# A minibinder for 6-phosphogluconolactonase

The target was 6-phosphogluconolactonase from Sulfobacillus thermosulfidooxidans: MPRGHIHISPSLEDVVDNLTHWLIEEAHNAIQDHGHFRLALSGGSTPKALYSYLAQEPYQSQIDWSRTEIFFSDERDVPPTHPDSNYQMANKALLARLKTPPWAIHRWYTEYSPPLALADYRAHLTANGTASYPPSLDVILLGLGPEGHTASLFPDQPVLQSHDIVAHVFVPSHHSWRYTFTLPLINHAHQIAFLVTGESKQAIISELFLEHCDVPAARVNPVHGELHWFLDKASAKAISQS

The starting design was a 71-residue minibinder: MSKKEKFKELIYKLVFRHLRSKYGPDYSEEDFKERFDAIDFDRFNFDDFENFEEFTDKEKEILVRIFLLAL

Structure prediction before any mutation:
């Protein structure tokens, strides 16, 4: 049986509603505990739906954005205005729609050379004297590809063995360069949430949960936090009771 | 001198000059050095930089901003 808490909802809409309430609670808990909320956003269609929903009232008012720092678990190596940019999508769906802007939005500066962009992101991840290394983000949102990738960590790639917290990688299957969190950083988070919906994800969910395949998503195993899977009925068909 | 030591020396000079420019000639180098020596440079991947001695002025400004966060 896969690790973590499994949340199966009837539809994408129900998944997004449950995710929104869960995220509001985690934001409140983090702020109560240590005064701020450090959240990493993902690209993809399920996260986009979450962002659009969260941007509506009464949901956006239930998170104290003035105590929130935004990161991105991965980013395409394109300008921040490019339609493939995860920042561009999240900004349009959520961040630009907030009445109270986040304390900080740490986009990947893809216009820098890769060594400088990586150094910049490490500095923001480790700023304010974090007690641990890797740093412990409060929530990391992750997607899941049909081949089991998460963030930009793809099967059989050298980045899977990285001891760094971030990397710049070429993804051959997509013919693109990406910036990504690594497994050490992801696994150090307090809360890790996979957001997985739709029939196209049924096969990979079946493989992960019933066959114990060794894909990048299977290597997400928090060292001191909790792992959550937010699935709809379509993606969870093989593991669902109905 | 090792690549790491040359990099640290460059960063020291760039950040100290920036802080002196911002706070004036009374900004203590001794206080700066204490804080600078506390930075954990092992958390930085020096091998990501192919030739840091050829950084442009804009790249040097970015490095100053990065290491100000580390102080």
């Amino acid at each position: 049986m896969p690790r973590g808490h499994i949340h199966i909802s009837p539809s994408l809409e129900d998944v997004v509603d449950n995710l929104t309430h869960w995220l509001i609670e985690e934001a409140h808990n983090a702020i109560q505990d240590h005064g701020h909320f450090r959240l990493a956003l993902s690209g993809g269609s399920t996260p986009k739906a979450l962002y659009s929903y969260l941007a509506q009232e009464p949901y956006q008012s239930q998170i104290d954005w003035s105590r929130t720092e935004i990161f991105f678990s991965d980013e395409r190596d394109v300008p921040p205005t490019h339609p493939d940019s995860n920042y561009q999508m999240a900004n349009k769906a959520l961040l630009a729609r907030l009445k109270t802007p986040p304390w900080a939005i740490h986009r990947w500066y893809t216009e820098y050379s890769p060594p400088l962009a990586l150094a910049d992101y490490r500095a923001h991840l480790t700023a304010n004297g974090t007690a641990s290394y890797p740093p412990s983000l409060d929530v990391i949102l992750l997607g899941l590809g049909p081949e089991g990738h998460t963030a930009s960590l793809f099967p059989d790639q050298p980045v899977l063995q990285s001891h760094d917290i971030v990397a710049h990688v070429f993804v051959p299957s997509h013919h693109s360069w990406r910036y990504t969190f690594t497994l050490p950083l992801i696994n150090h988070a307090h809360q890790i949430a996979f957001l997985v919906t739709g029939e196209s994800k049924q096969a990979i969910i079946s493989e992960l949960f019933l066959e114990h395949c060794d894909v990048p998503a299977a290597r997400v195993n928090p060292v001191h936090g909790e792992l959550h899977w937010f699935l709809d009925k379509a993606s969870a068909k093989a593991i669902s009771q109905s | 001198m090792s690549k790491k030591e040359k990099f640290k020396e460059l960063i020291y000079k760039l950040v100290f000059r920036h802080l002196r420019s911002k706070y004036g000639p009374d900004y203590s180098e001794e206080d700066f050095k204490e804080r600078f020596d506390a930075i954990d440079f092992d958390r930085f991947n020096f091998d990501d930089f192919e030739n840091f001695e050829e950084f442009t002025d804009k790249e040097k400004e970015i490095l100053v901003r990065i290491f100000l966060l580390a102080l």

The site on the target combined a helical stretch (P115, L116, A117, A119, D120, R122, A123, H124 and T126) with flanking loop residues (Y109, E111, Y112, A127 and N128). It offered nonpolar surface mixed with charges and aromatic rings.

All structures and binding effects described here were computed, and none is an experimental finding. Each step made one or more swaps in the best design so far, the incumbent, and was judged against it. The first incumbent was the starting design, which could not be placed on the target with confidence.

## The binder's loop and helices

Step 1 was D48F, in a binder loop. With no reliable pose to start from, D48 had no known partners. The predicted consequence of D48F was weakened binding, and the swap was dropped. The variant could not be placed confidently either, so contacts could not explain the result.

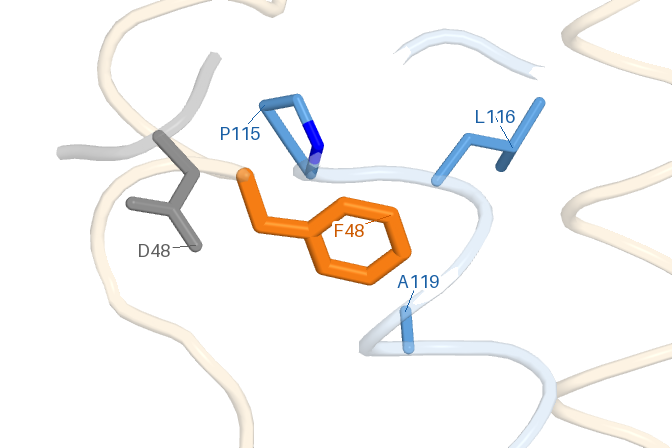
D48F near target P115, L116 and A119, with the old binder laid onto the new pose; in the close-ups the old side chain is gray, the new one orange and the target's residues blue. The close-ups each come from a single predicted structure, whose polar contacts are dashed; the text counts only contacts that most of the models share.

Step 2 was E61Y, in binder helix 3, where E61 likewise had no assignable partners. Taken on its own, E61Y appeared to favor binding in the model, and the variant became the incumbent. The binder now had a credible pose, although Y61 made no steady contact with the target. Any benefit was probably indirect, perhaps through the removal of a negative charge or a change in how the helix sat within the binder.

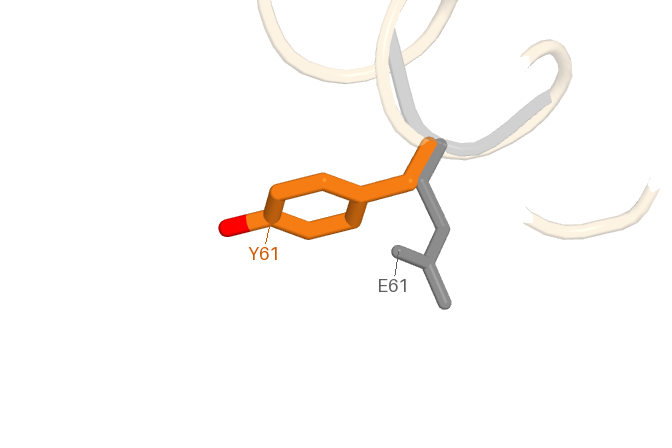
E61Y, with no target residue near enough to draw.

Step 3 was R17E, a charge reversal in binder helix 1. R17 had no lasting contact with the target. According to the structural model, R17E greatly decreased binding, and it was discarded. The pose became uncertain again. No lost contact of R17 could account for this, and the newly found pose may simply have been easy to upset.

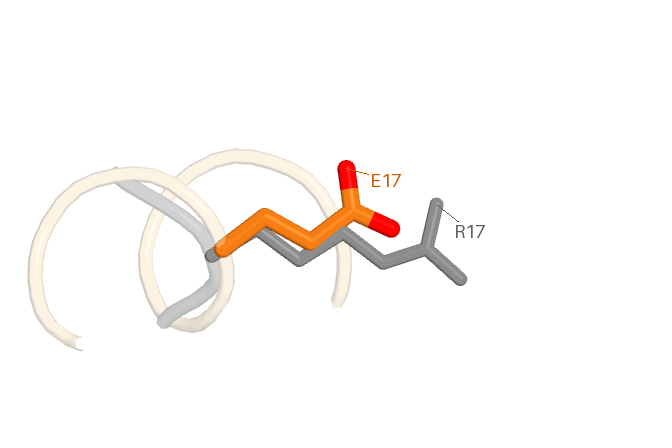
R17E, with no target residue within drawing range.

## Helix 3 and nearby loop positions

Step 4 was L69A, near the end of binder helix 3. L69 lay against target A123 and H124. The L69A form of the binder was predicted to grip the target far more tightly, and it took over as the incumbent, carrying E61Y with it.

A69 still touched A123 and H124, and the gains came further back along the helix. The backbone of binder K58 formed a hydrogen bond to target Y112, binder I62 reached target D120, and binder R65 settled against target Y109. Elsewhere, binder R43 lost its contact with target Y133. The likely reading is that leucine had propped the helix away from the surface, whereas alanine, small and well suited to helices, let it lie closer.

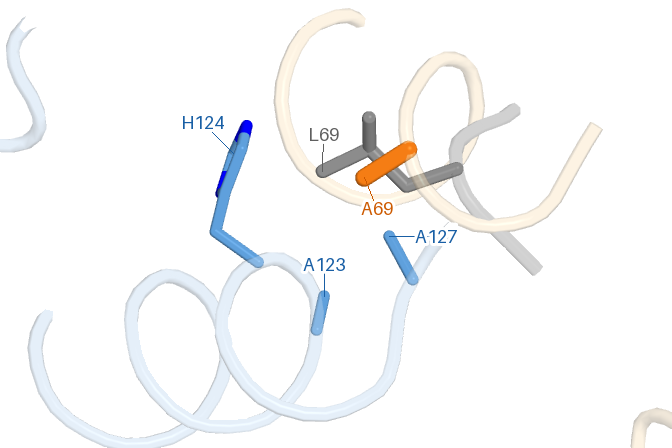
L69A beside target A123, H124 and A127.

Step 5 was E59I/I62W, both in helix 3. E59 touched target L116, while I62 sat among target Y112, L116 and D120. With E59I/I62W applied, binding was presumably much reduced, and the incumbent stayed. No trustworthy pose remained. Tryptophan may have been too bulky for the space that isoleucine filled, but E59I also removed a charge, and the blame could not be divided between them.

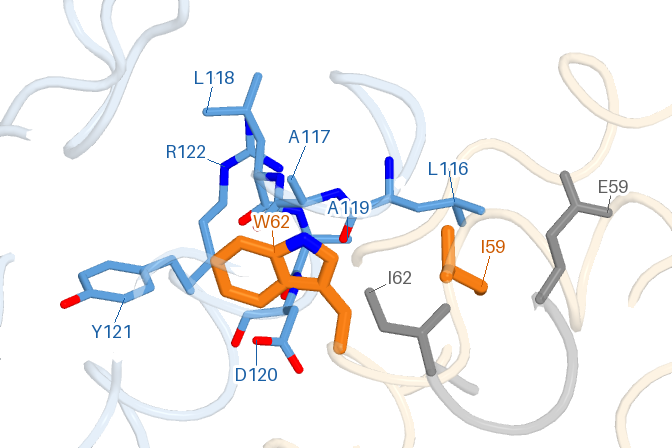
I62W and E59I, with the variant laid onto the earlier design's pose, beside target residues L116 through R122.

Step 6 was F44Y/R65Y. F44, in a binder loop, had no steady partner on the target. R65, in helix 3, hydrogen-bonded to target Y109, lay against Y109 and H124, and formed a salt bridge with D120. The computed consequence of F44Y/R65Y was greatly weakened binding, and the pair was rejected. The variant could not be placed reliably. Suspicion fell on R65Y, since tyrosine cannot form a salt bridge, but this step alone could not clear F44Y.

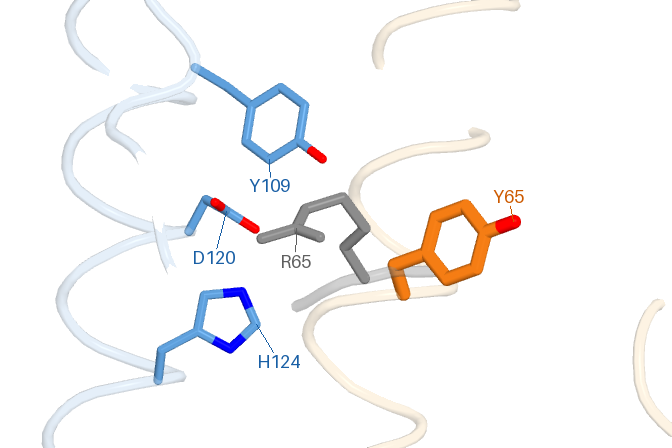
R65Y with target Y109, D120 and H124.

Step 7 was R65Q, at the same arginine that linked target Y109, D120 and H124. Taken on its own, R65Q appeared in the prediction to disfavor binding strongly, and it was not kept. The model no longer settled on a pose. Glutamine can donate hydrogen bonds, but it is shorter than arginine and neutral. Polarity alone therefore seemed insufficient, and the position probably needed reach, positive charge or both.

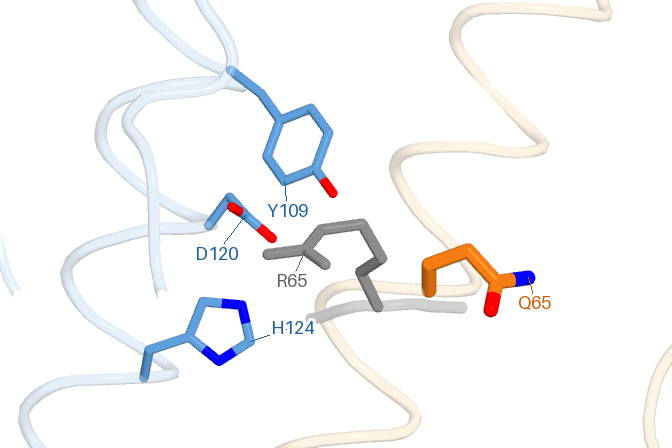
R65Q with target Y109, D120 and H124.

Step 8 was D48R/I62R. In this incumbent, binder D48 rested on target P115 and formed a salt bridge with target R122, and binder I62 contacted Y112, L116 and D120. According to the structural model, D48R/I62R sharply decreased binding, so the incumbent was unchanged. Again there was no dependable pose. Either swap could have been responsible: D48R replaced an attraction to R122 with a likely repulsion, and I62R put a long, charged side chain into a partly nonpolar niche. The nearby negative charge of D120 was apparently not enough to compensate.

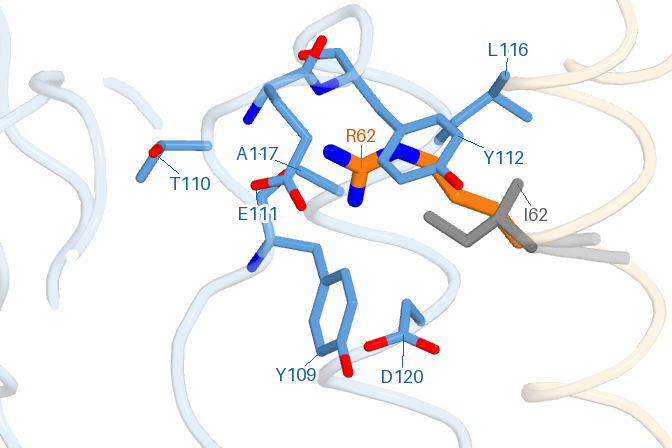
I62R, with the variant laid onto the earlier design's pose, among target Y109, T110, E111, Y112, L116, A117 and D120.

## The binder's loops and helix 1

Step 9 was F46I/T56D, both at binder loop positions with no steady target contact. The F46I/T56D form was predicted to grip the target more tightly, and it became the incumbent, adding these swaps to E61Y and L69A.

Neither new side chain engaged the target steadily. Binder K58, however, gained a hydrogen bond to the backbone of target E111 and now lay against E111 and Y112. The swaps may have adjusted the loop leading into helix 3, and with it the placement of K58. Position 56 was closer to K58 in sequence, but neither swap was tried alone, so the credit belonged to the pair.

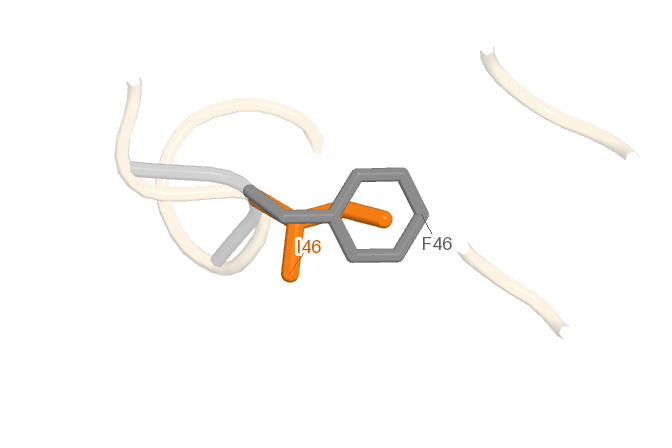
F46I, with no target residue close enough to show.

Step 10 brought R17E to this newer incumbent, in which R17 still made no steady contact with the target. With R17E applied, binding was presumably maintained at about the same level, and the incumbent was retained. E17 found no steady partner either. The contrast with step 3 suggested that the arginine was not essential in itself, and that a better-seated binder could absorb a change that had upset an earlier one.

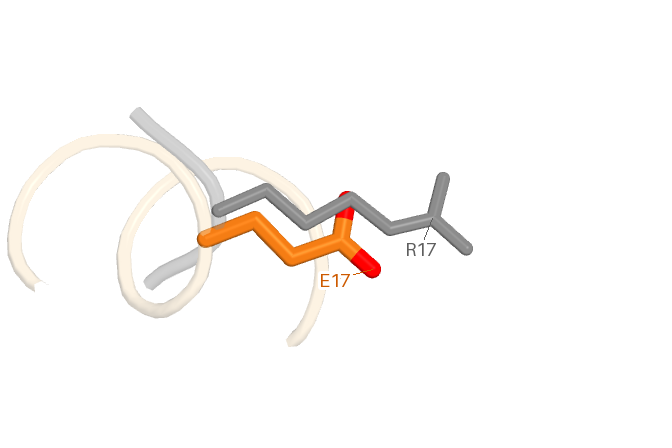
R17E, with no target residue near enough to appear.

Step 11 was S2T, at the binder's N-terminus, where S2 had no regular contact with the target. The modelled consequence of S2T was essentially preserved binding, and the swap was not adopted. T2 also stayed clear of the target, so an extra methyl group there probably had little to act on.

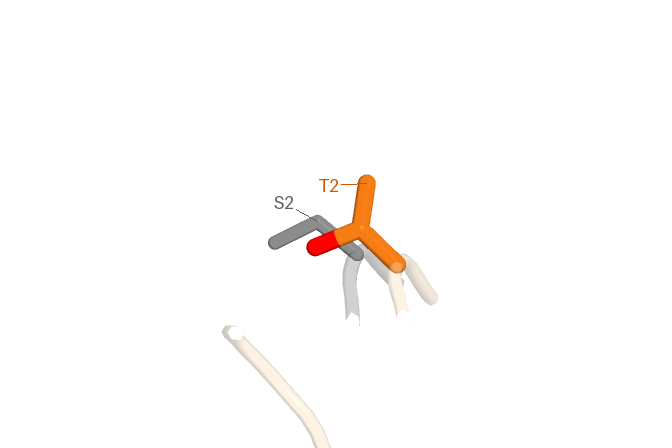
S2T, with no target residue in drawing range.

## The face of helix 3 and the loop before it

Step 12 applied R65Q to the current incumbent. Binder R65 still held its hydrogen bond to target Y109, its salt bridge with D120 and its packing against Y109 and H124. Taken on its own, R65Q appeared to disfavor binding heavily in the model, and it was set aside. As in step 7, the pose became unreliable. The added contacts of K58 evidently could not stand in for those of the arginine.

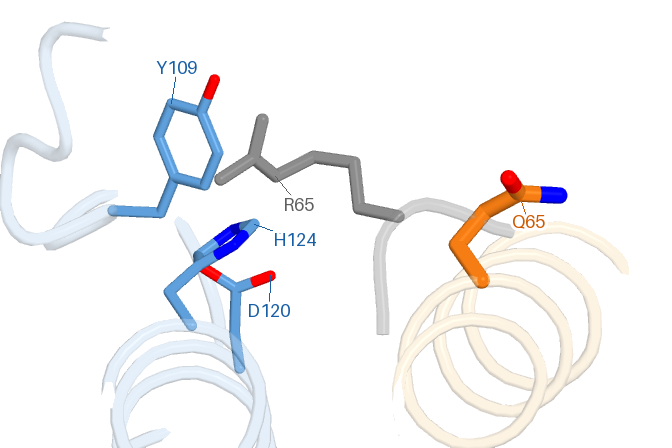
R65Q beside target Y109, D120 and H124.

Step 13 was I66V, which removed one carbon from a helix 3 side chain lying on target A119 and D120. According to the structural model, I66V decreased binding, and isoleucine stayed. V66 kept both partners and also touched A123, while binder E59 came against target L116. But binder K58 lost its hydrogen bond and packing with E111, and binder I62 lost D120. The shorter side chain probably let the helix shift, trading useful contacts for less valuable ones.

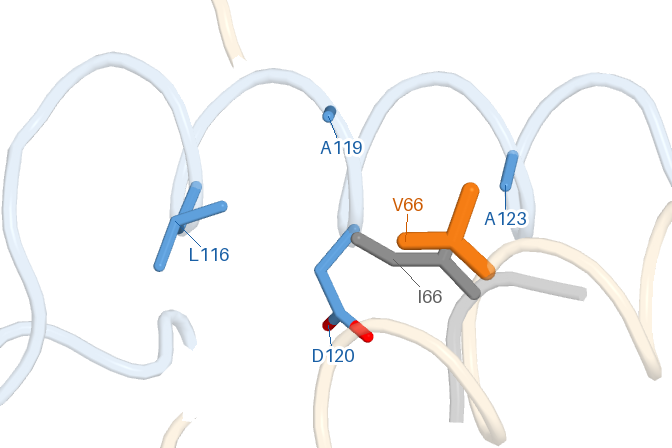
I66V with target L116, A119, D120 and A123.

Step 14 was F55Y, in the binder loop before helix 3. F55 rested on target L116. The F55Y form was expected to grip the target about as tightly, and it did not displace the incumbent. Y55 kept the contact with L116. The ring presumably did the work in both cases, with the added hydroxyl tolerated but finding no target partner.

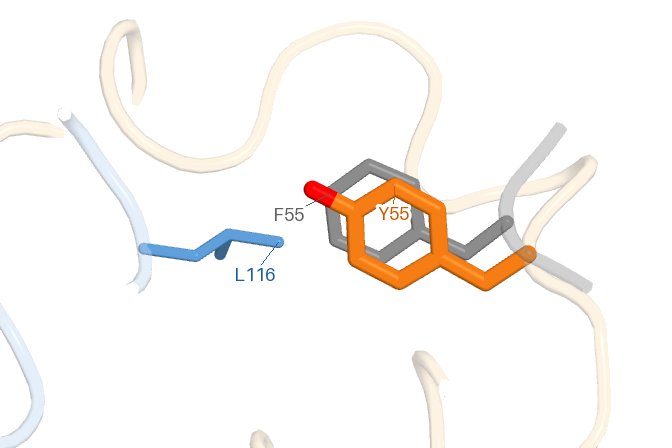
F55Y next to target L116.

Step 15 was I62V, shortening the binder side chain that lay among target Y112, L116 and D120. With I62V applied, binding was presumably far weaker, and the swap was rejected. V62 still touched Y112 and L116 but no longer reached D120. As with I66V, binder E59 gained L116 while binder K58 lost its hold on E111, which hinted at a similar shift of the helix. This step isolated position 62, and it suggested that isoleucine's full length was needed to fill the niche. The results with tryptophan and arginine were also consistent with a close fit, though both had come with a second swap.

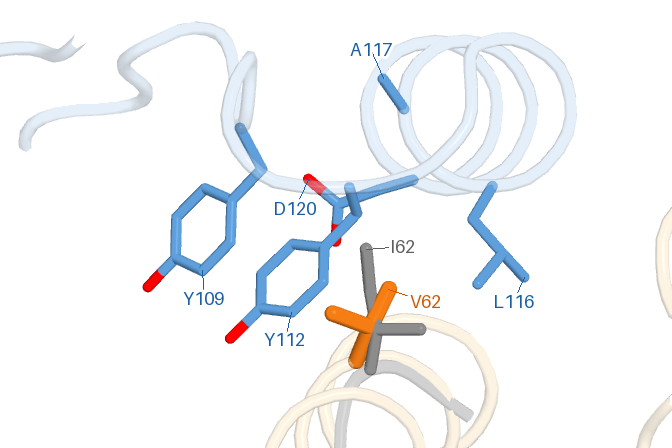
I62V among target Y109, Y112, L116, A117 and D120.

Step 16 was R65Y alone, replacing the binder arginine that engaged target Y109, D120 and H124. The predicted consequence of R65Y was severely weakened binding, and the incumbent stood. No convincing pose was found. R65Y could thus have accounted for the loss in step 6 without any help from F44Y. Neither an aromatic ring nor a neutral amide replaced arginine, probably because neither could pair with the charge of D120 while also reaching Y109.

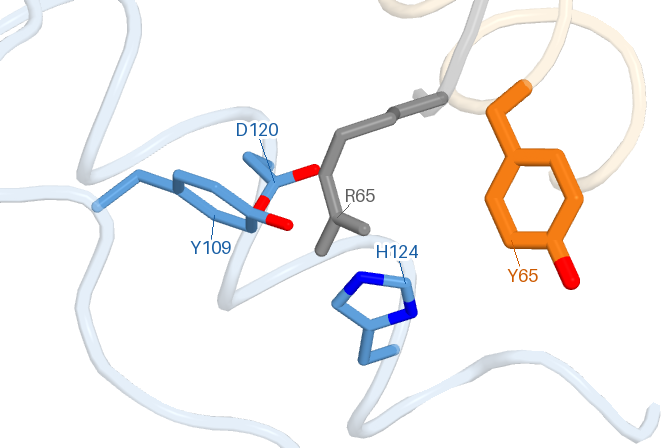
R65Y beside target Y109, D120 and H124.

## What the target wants from a binder

The best design overall came from step 9 and carried F46I/T56D/E61Y/L69A. It had a confidently modelled interface and was predicted to bind far better than the start. Its sequence was: MSKKEKFKELIYKLVFRHLRSKYGPDYSEEDFKERFDAIDFDRFNIDDFENFEEFDDKEKYILVRIFLAAL

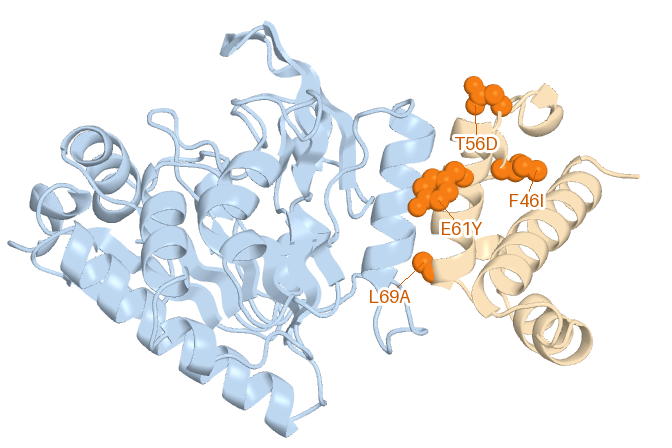
The whole final complex, with the target pale blue, the binder pale orange and the side chains that differ from the start shown as orange spheres.

The predictions favored an interface carried by one face of binder helix 3, at positions 58, 62, 65, 66 and 69. Position 65 called for arginine, long and positive, to pair with target D120 and lie against Y109 and H124. Positions 62 and 66 were best served by isoleucine, the first among Y112, L116 and D120 and the second over A119 and D120. Position 69 did far better with a small alanine than with leucine against A123 and H124. K58 was never swapped, but its hydrogen bond to the backbone of target E111 appeared with one predicted gain and disappeared with both valine losses.

The binder's loop residues completed the modelled interface. D48 lay on target P115, the untested F49 covered L116 and A119, and position 55 accepted either phenylalanine or tyrosine against L116. Y61 and the I46/D56 pair seemed to help without steadily touching the target.

The predictions argued against glutamine or tyrosine at 65, valine at 62 or 66, and leucine at 69. Less firmly, they discouraged a bulky or charged residue at 62, arginine or phenylalanine at 48, and isoleucine at 59. Above all, they favored side chains sized to let helix 3 lie closely along the target helix, with R65 held against D120.